Engineer: The target is a transglycosylase from Pararhodobacter oceanensis: MIKAMVAALMLAALAGCGGAAPAPQEEISRLYPGETLQMRVLIRQAAQELEIPEALLHRVIQRESDYRAHARNGPYWGLMQILPQTARTMGFRGEPADLLDPEINLRYAGRYLRGAWLLSDGDLDAAVMHYARGYYYVARDRCMLVATGLLDREVNRRFG

The starting design is a 94-residue minibinder: MKTEKEKLEEKAEALEGRLLKIDKLFDSFDEGYFAAPIAISDLVDDEEKRKEAEKILEKEGKKLRNIFMALWNEVNGKKEEVFRKLRRLEREEE

Backbone model:
Amino acid sequence: MIKAMVAALMLAALAGCGGAAPAPQEEISRLYPGETLQMRVLIRQAAQELEIPEALLHRVIQRESDYRAHARNGPYWGLMQILPQTARTMGFRGEPADLLDPEINLRYAGRYLRGAWLLSDGDLDAAVMHYARGYYYVARDRCMLVATGLLDREVNRRFG
Amino acid sequence: MKTEKEKLEEKAEALEGRLLKIDKLFDSFDEGYFAAPIAISDLVDDEEKRKEAEKILEKEGKKLRNIFMALWNEVNGKKEEVFRKLRRLEREEE
């Protein structure tokens, strides 16, 4: 009786993890329009390193550049359309034109997107909105300037 | 004596130079714009004055970014027109 119940719980836990998730090879074969295989590898690596949903990166890239790594729209640069000062806040130390390299762009704009994700409470639409609008005041008011990497200290008076 | 192609090539280079100047000017502005809300938090004790200053900063900063966007798009649009004329001339030479 007890052994059967334990086995059922273990199977239920595995079944819960095994919901209708897509197979990895199907994701690779379904490149988005404009996406190359090399780009998908970089995006997947960035999502893993940043601990954000891969789907979130795709949503932002599609909205910002549609996978055009060399896109320019006024002061915005590259794959994720980042401002050079935002990239510098995230640790970037190169020239703005270096942000047209998709690996460099994903690294630093990806760090900014991680901050937006931390503020989104698991809501992808909220994360996309925070990335697009900027989130300094949201992060400050939640005492998350350090957690999001915007600053090395909190500046909300309630925390000193 | 410069050909039409050479005149267009010179114009494209000049427009690219203007885009670089716009990029540098905006980057100088944006450095200050990023620093300003931190300075307000450090230097202004009155909460209502801080909120008012931050609201104004956000509103006016967005307007200025829109001006840089419009200026960049105007210059870039002229550059793209020159490249379109250059491609037409090269096709006609063949």

How does it sit?

Analyst: Every structure and outcome here is computed, not measured. The binder lays two helices against the target. On helix 1, D23, D27 and D42 form salt bridges with target R72, R88 and R153, while F26, F34, P37 and I38 supply packing. The connecting loop's D45 pairs with target R157. On helix 2, E54 pairs with target R140, and M69 and W72 cover the target loop around G74.

Engineer: Binder I38 packs against target Y136 and L151, and D45 has that bridge to R157. Does I38→V/D45→E damage binding?

Analyst: It doesn't; predicted binding improves, and this variant becomes the parent. V38 keeps the same partners, while E45 only grazes target R157. A smaller branched side chain evidently suffices at 38, but the contacts don't explain the gain, and neither substitution can be credited alone.

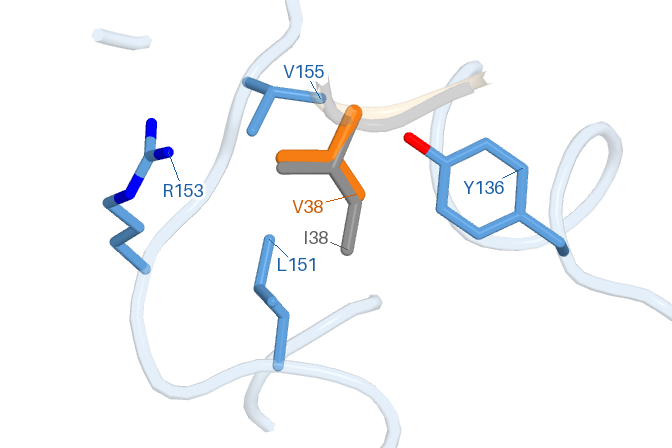
I38→V beside target Y136, L151, R153 and V155, with the old side chain gray, the new one orange and target residues blue. Dashes in these pictures mark polar contacts in a single prediction; only those that persist from model to model count as bonds in the text.

Engineer: Binder F34 rests on target L83, Q85 and T86, and E54 lies against Y137 while pairing with R140. Suppose we introduce F34→M/E54→I?

Analyst: Binding would probably weaken sharply, and the variant has no reliable placement. It gives up both an aromatic ring and a charge partner for target R140; either loss could be responsible.

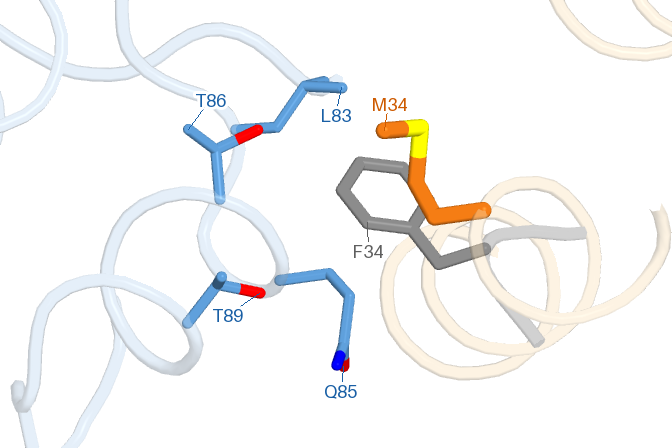
F34→M overlaid on the parent's pose, near target L83, Q85, T86 and T89.

Engineer: Binder D27 pairs with target R88, and D30 touches Q85. Is binding enhanced by D27→P/D30→E?

Analyst: No, it is predicted to be greatly diminished, with no convincing pose. Proline removes the acid facing target R88 and may distort helix 1, though the longer E30 could contribute.

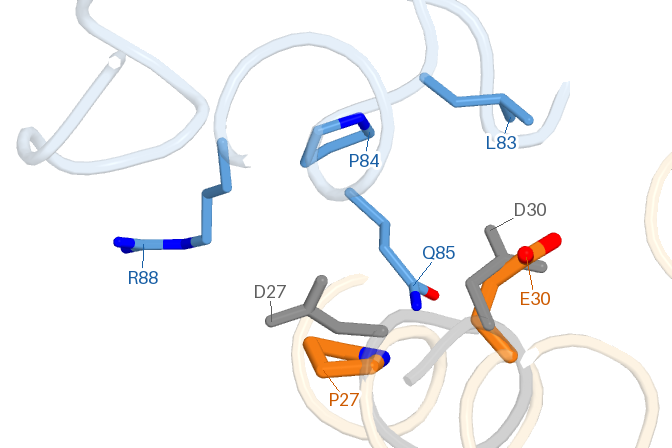
D27→P and D30→E, with target L83, P84, Q85 and R88.

Engineer: Binder D30 again, against target Q85, now with K78, which has no steady contact. What does D30→T/K78→P do to affinity?

Analyst: It leaves predicted affinity about the same, so the parent stays. T30 only brushes target Q85, P78 makes no lasting contact, and binder F26 loses target G74. An acid at 30 seems dispensable here.

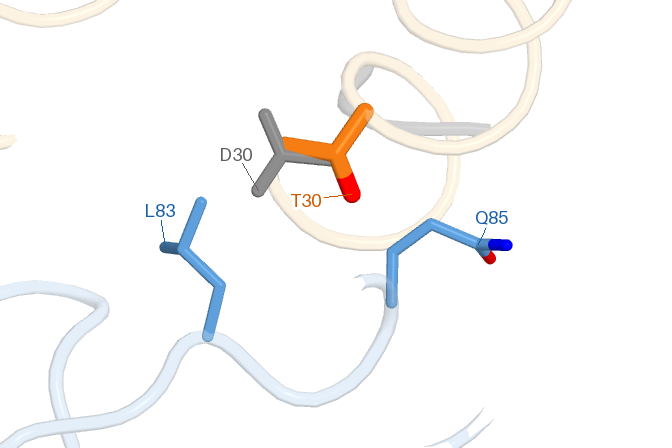
D30→T beside target L83 and Q85.

Engineer: Binder E45 skims target R157, and M69 covers G74 and P75. What verdict would you give E45→R/M69→I?

Analyst: Unfavourable; computed binding goes down. R45 finds no stable partner, and I69 shifts to target P75 and Y76. Binder F26 trades target G74 for L83, F34 loses L83, and binder N73 gains a hydrogen bond to the target's N73. Positive charge near target R157 may hurt, or branched isoleucine may fit the loop less well than flexible methionine.

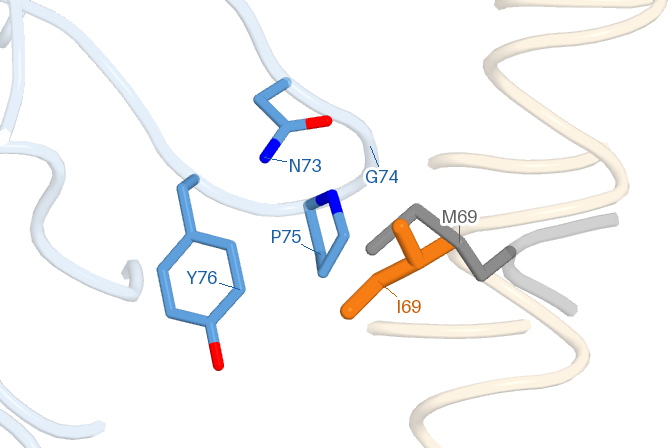
M69→I against target N73, G74, P75 and Y76.

Engineer: Take binder E45, at the edge of target R157, with E54, on Y137 and R140. Will the target be bound less tightly after E45→F/E54→Q?

Analyst: Yes, far less tightly in the prediction, with no dependable pose. Glutamine keeps glutamate's shape without its charge, which suggests the bridge to target R140 matters, though an exposed F45 could also hurt.

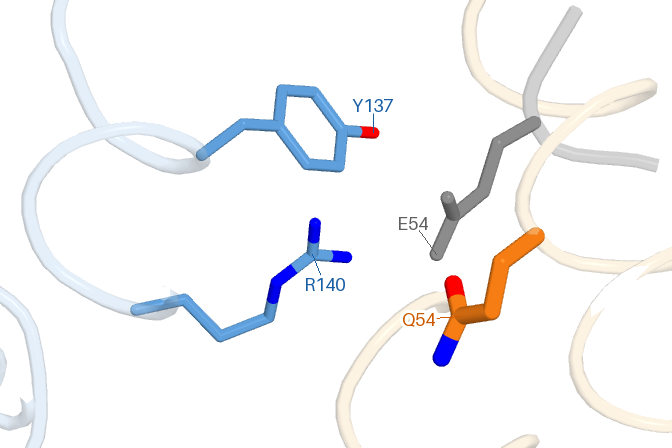
E54→Q beside target Y137 and R140.

Engineer: Binder F26 lies on target G74 and P75, and P37 on Y136 and Y137. Assess whether F26→N/P37→M damages binding.

Analyst: It doesn't; modelled binding improves, making this the new parent. N26 retains target P75, and M37 both tyrosines. Binder E31 now touches target Q85 and pairs with R88, and D30 reaches L83, while F34 leaves L83 and T86, and S41 leaves V155. Replacing proline may relax helix 1, and methionine suits aromatic neighbours, but the substitutions came together.

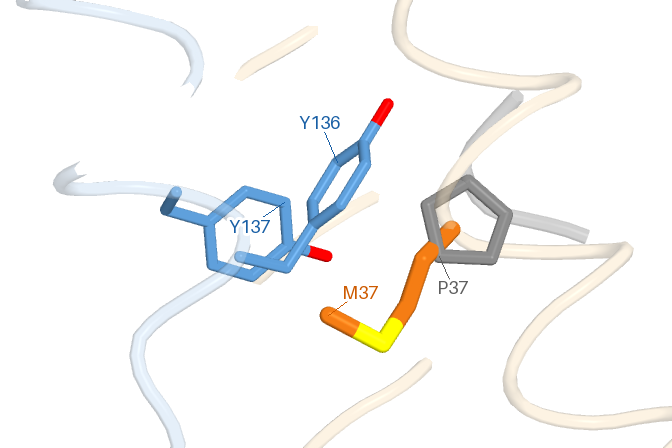
P37→M against target Y136 and Y137.

Engineer: In this parent, binder loop residues V44 and E45 have no steady target contact. What would happen with V44→T/E45→P?

Analyst: Probably little change in binding, and the parent stays. Neither new residue engages the target, although binder S41 regains target V155. The loop apparently doesn't need an acid at 45.

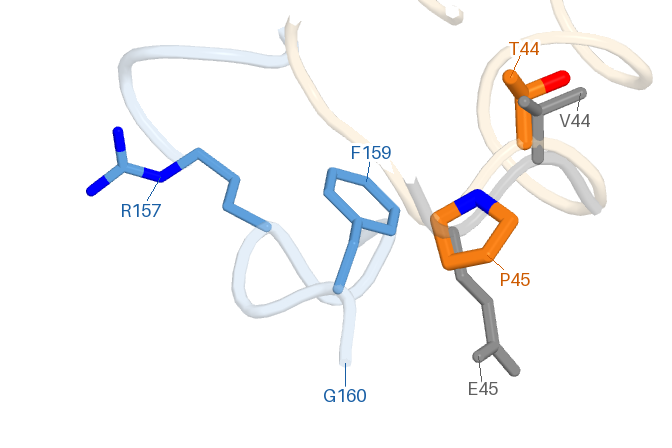
V44→T and E45→P, with target R157, F159 and G160.

Engineer: Binder N26 touches target P75. S41 rests on Y136 and hydrogen-bonds to it and to R140. Does N26→F/S41→D enhance binding?

Analyst: No, predicted binding is essentially unaltered, so neither is kept. F26 covers target G74 and P75, while binder R65 loses P75. D41 keeps the hydrogen bond to target Y136, bridges to R140 and touches V155. The cost of stripping water from an aspartate may offset its new salt bridge.

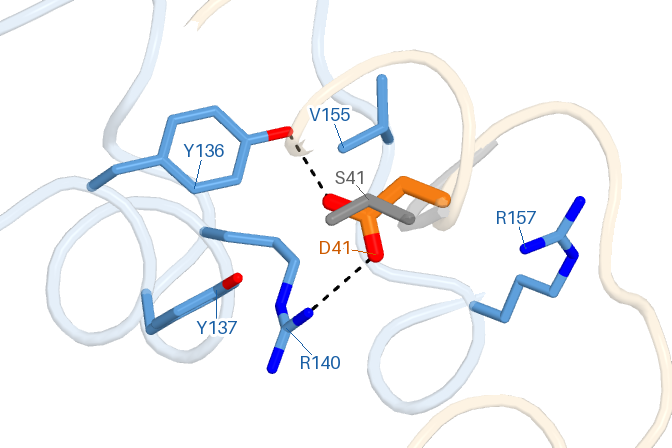
S41→D among target Y136, Y137, R140, V155 and R157.

Engineer: With binder N26 on target P75, and E54 on Y137 and R140, what does N26→F/E54→H do to affinity?

Analyst: It reduces predicted affinity severely, leaving no trustworthy pose. F26 is tolerated alongside D41, so suspicion falls on histidine, which cannot offer target R140 a negative charge.

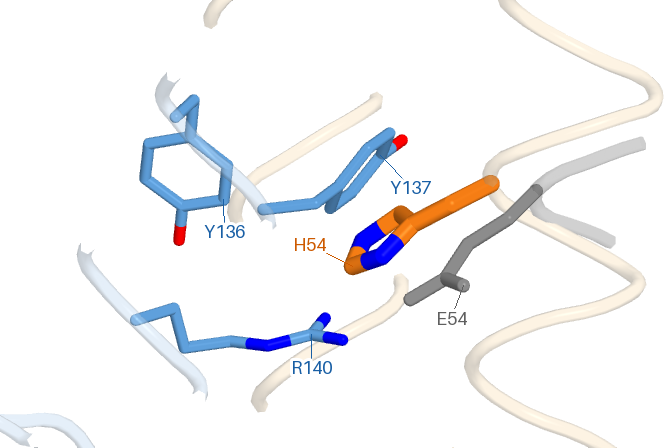
E54→H overlaid on the parent's pose, near target Y136, Y137 and R140.

Engineer: Binder N26 meets target P75, and F34 now sits among Q85, Y136 and L151. Your verdict on N26→D/F34→W?

Analyst: Strongly unfavourable; computed binding drops and the placement becomes uncertain. Tryptophan may be too bulky for that space, or a charge may be unwelcome against target P75.

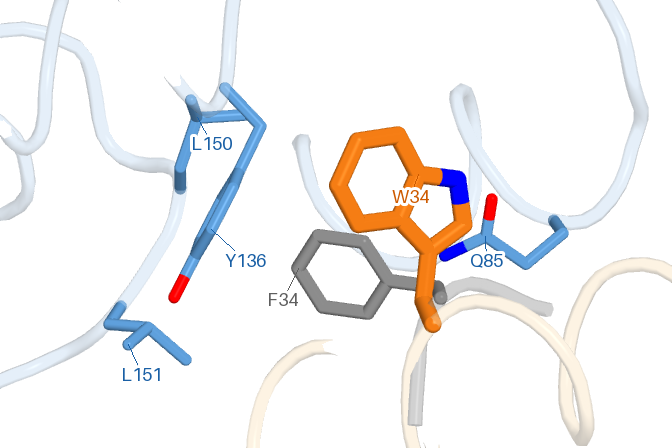
F34→W overlaid on the parent's pose, near target Q85, Y136, L150 and L151.

Engineer: Binder R18 has no lasting contact, while E31 touches target Q85 and pairs with R88. Is the target held less tightly after R18→Q/E31→T?

Analyst: No, about equally tightly in the model, and the parent stays. Q18 makes no steady contact, and T31 hydrogen-bonds to target R88, which may substitute for the salt bridge. Binder S41 gains target V155, while D30 loses Q85.

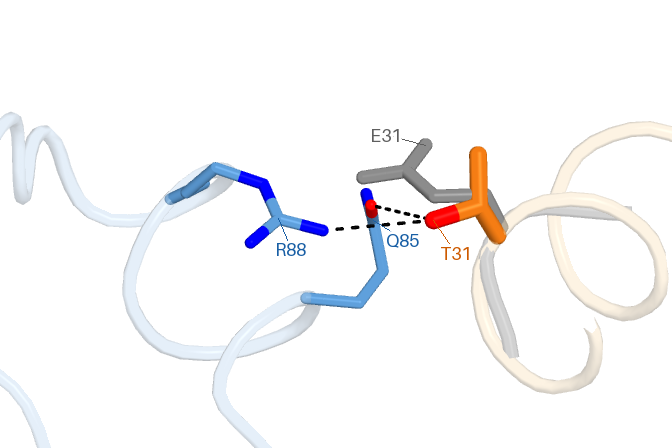
E31→T beside target Q85 and R88.

Engineer: Binder E31 meets target Q85 and R88, and L57 just brushes Y137. Does E31→F/L57→V damage binding?

Analyst: It does; predicted binding suffers badly. F31 touches target Q85 but no longer pairs with R88, and V57 has no steady contact. Binder F34 loses target Q85, and S41 its hydrogen bond to Y136. The ring may crowd its neighbours, or valine, shorter and less suited to helices, may support the binder's fold poorly.

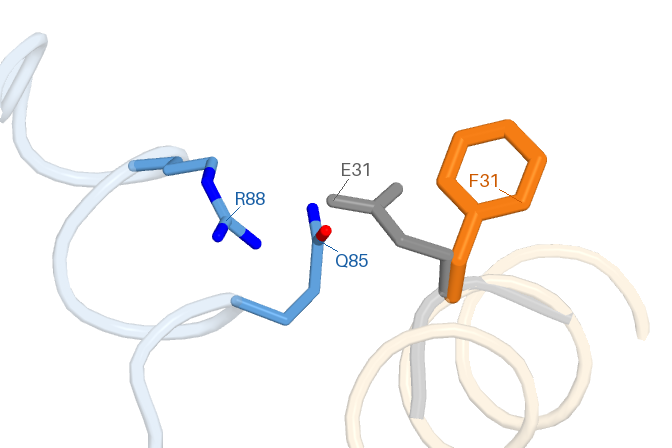
E31→F beside target Q85 and R88.

Engineer: Binder D23 pairs with target R72, and E45 has no regular partner. Suppose we make D23→S/E45→A?

Analyst: Binding would probably weaken greatly, and no credible pose emerges. Since position 45 tolerates proline, the likelier cause is losing the acid that faces target R72.

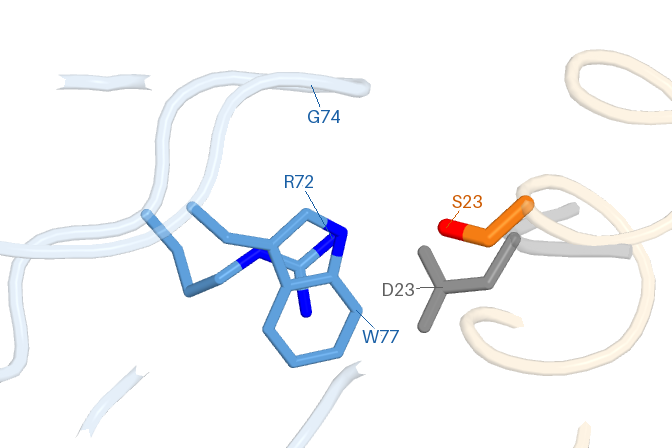
D23→S overlaid on the parent's pose, near target R72, G74 and W77.

Engineer: Binder E45 is unpartnered, and L57 grazes target Y137. Is binding enhanced by E45→M/L57→V?

Analyst: No, it is predicted to be much diminished. Neither new residue holds the target, and the pose shifts: binder D30 and F34 lose target Q85, and E31 loses its bridge to R88. Both variants containing V57 fare badly, hinting that leucine helps position the helices, although it never changes alone.

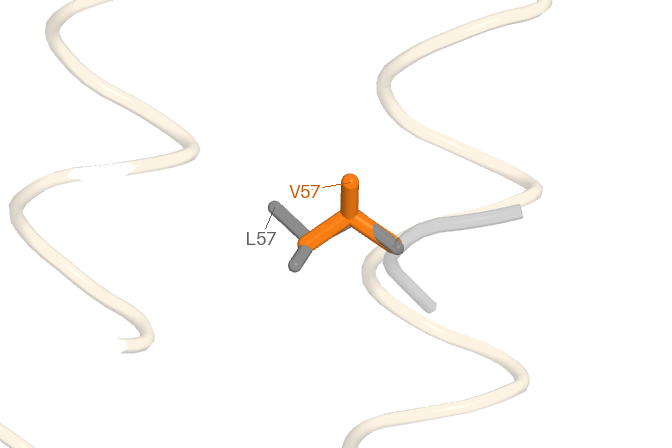
L57→V with the parent laid onto the new pose and no target residue close enough to be drawn.

Engineer: Binder N26 sits on target P75, and E31 on Q85 and R88. What does N26→Q/E31→D do to affinity?

Analyst: It lowers expected affinity steeply, with no reliable pose, though both substitutions are conservative. Aspartate might meet target R88 at a poor angle, but threonine is short too and is tolerated, and position 26 accepts the larger phenylalanine. The cause remains unclear.

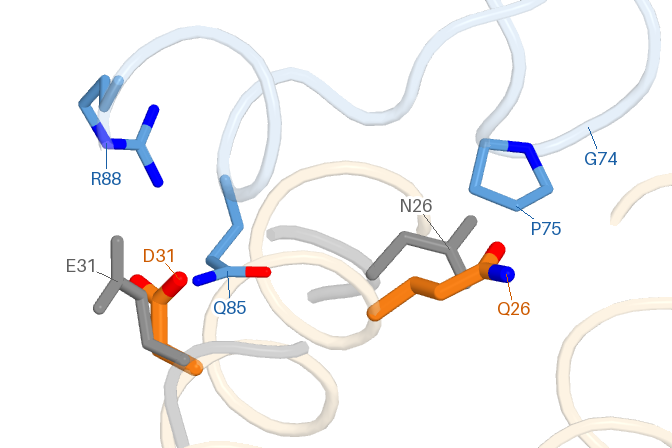
N26→Q and E31→D overlaid on the parent's pose, near target G74, P75, Q85 and R88.

Engineer: Again binder N26 touches target P75, and E54 meets Y137 and R140. How would you judge N26→F/E54→W?

Analyst: Very unfavourable; predicted binding falls, with no settled placement. Tryptophan could in principle stack on tyrosine or arginine, but every replacement of E54 comes with a collapse, whatever its size. The common factor appears to be the missing charge opposite target R140.

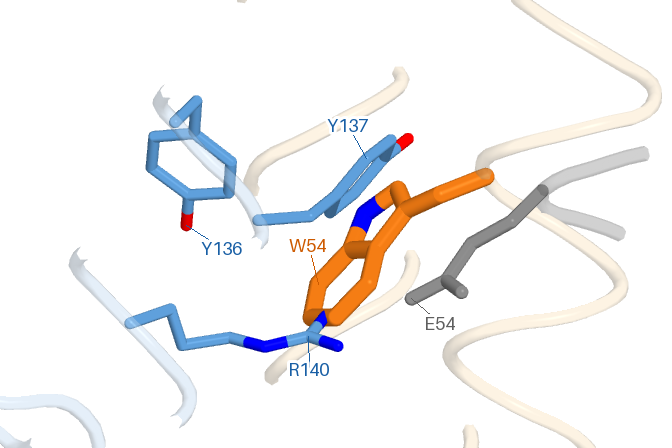
E54→W overlaid on the parent's pose, near target Y136, Y137 and R140.

Engineer: Binder D27 pairs with target R88, and binder W72 covers target R72, N73 and G74. Will binding be looser after D27→N/W72→E?

Analyst: Yes, far looser by prediction, and the pose is unresolved. Asparagine neutralises the partner of target R88, while glutamate cannot cover the loop as a broad ring does. Either could account for it.

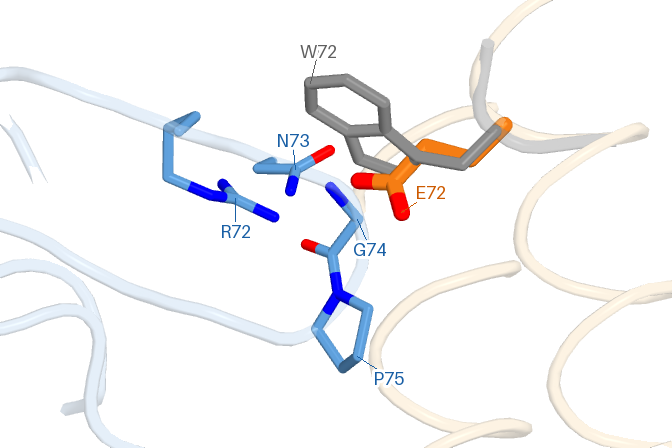
W72→E overlaid on the parent's pose, near target R72, N73, G74 and P75.

Engineer: Which design comes out best?

Analyst: The one carrying F26→N/P37→M/I38→V/D45→E. It is predicted to bind better than the start, with a confidently modelled interface.

Its sequence is: MKTEKEKLEEKAEALEGRLLKIDKLNDSFDEGYFAAMVAISDLVEDEEKRKEAEKILEKEGKKLRNIFMALWNEVNGKKEEVFRKLRRLEREEE

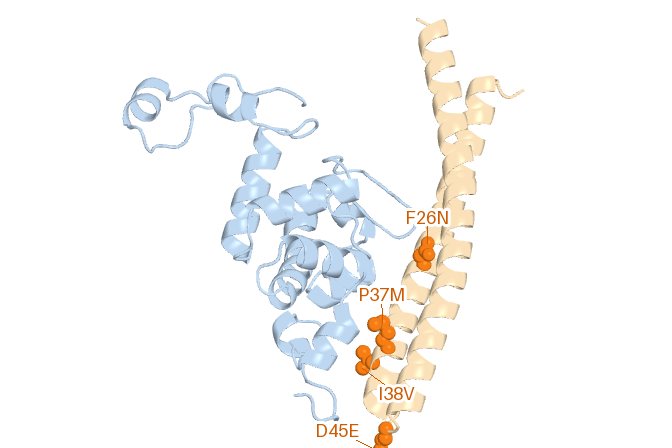
The final complex, with the target pale blue, the binder pale orange and side chains that differ from the start as orange spheres.

Engineer: What does this target want from a binder?

Analyst: The predictions favor acids facing its arginines, with nonpolar packing between them. Binder E54 opposite target R140 has the strongest support, followed by D23 opposite R72 and D27 opposite R88. D42 pairs with target R153 but is never varied. Binder position 31 takes glutamate or threonine, both of which engage target R88.

For packing, they favor binder F34, M37 and V38 around target Y136, with M69 and W72 over the target's G74 loop and L57 retained. Binder 26 accommodates asparagine or phenylalanine, and 41 serine or aspartate, while 18, 30, 44, 45 and 78 each tolerate at least one replacement.

They argue against neutralising the key acids, putting proline at 27, replacing F34 or W72, or shortening L57, and extra salt bridges bring no assured gain. Because substitutions come in pairs, each of these single-position preferences remains an inference.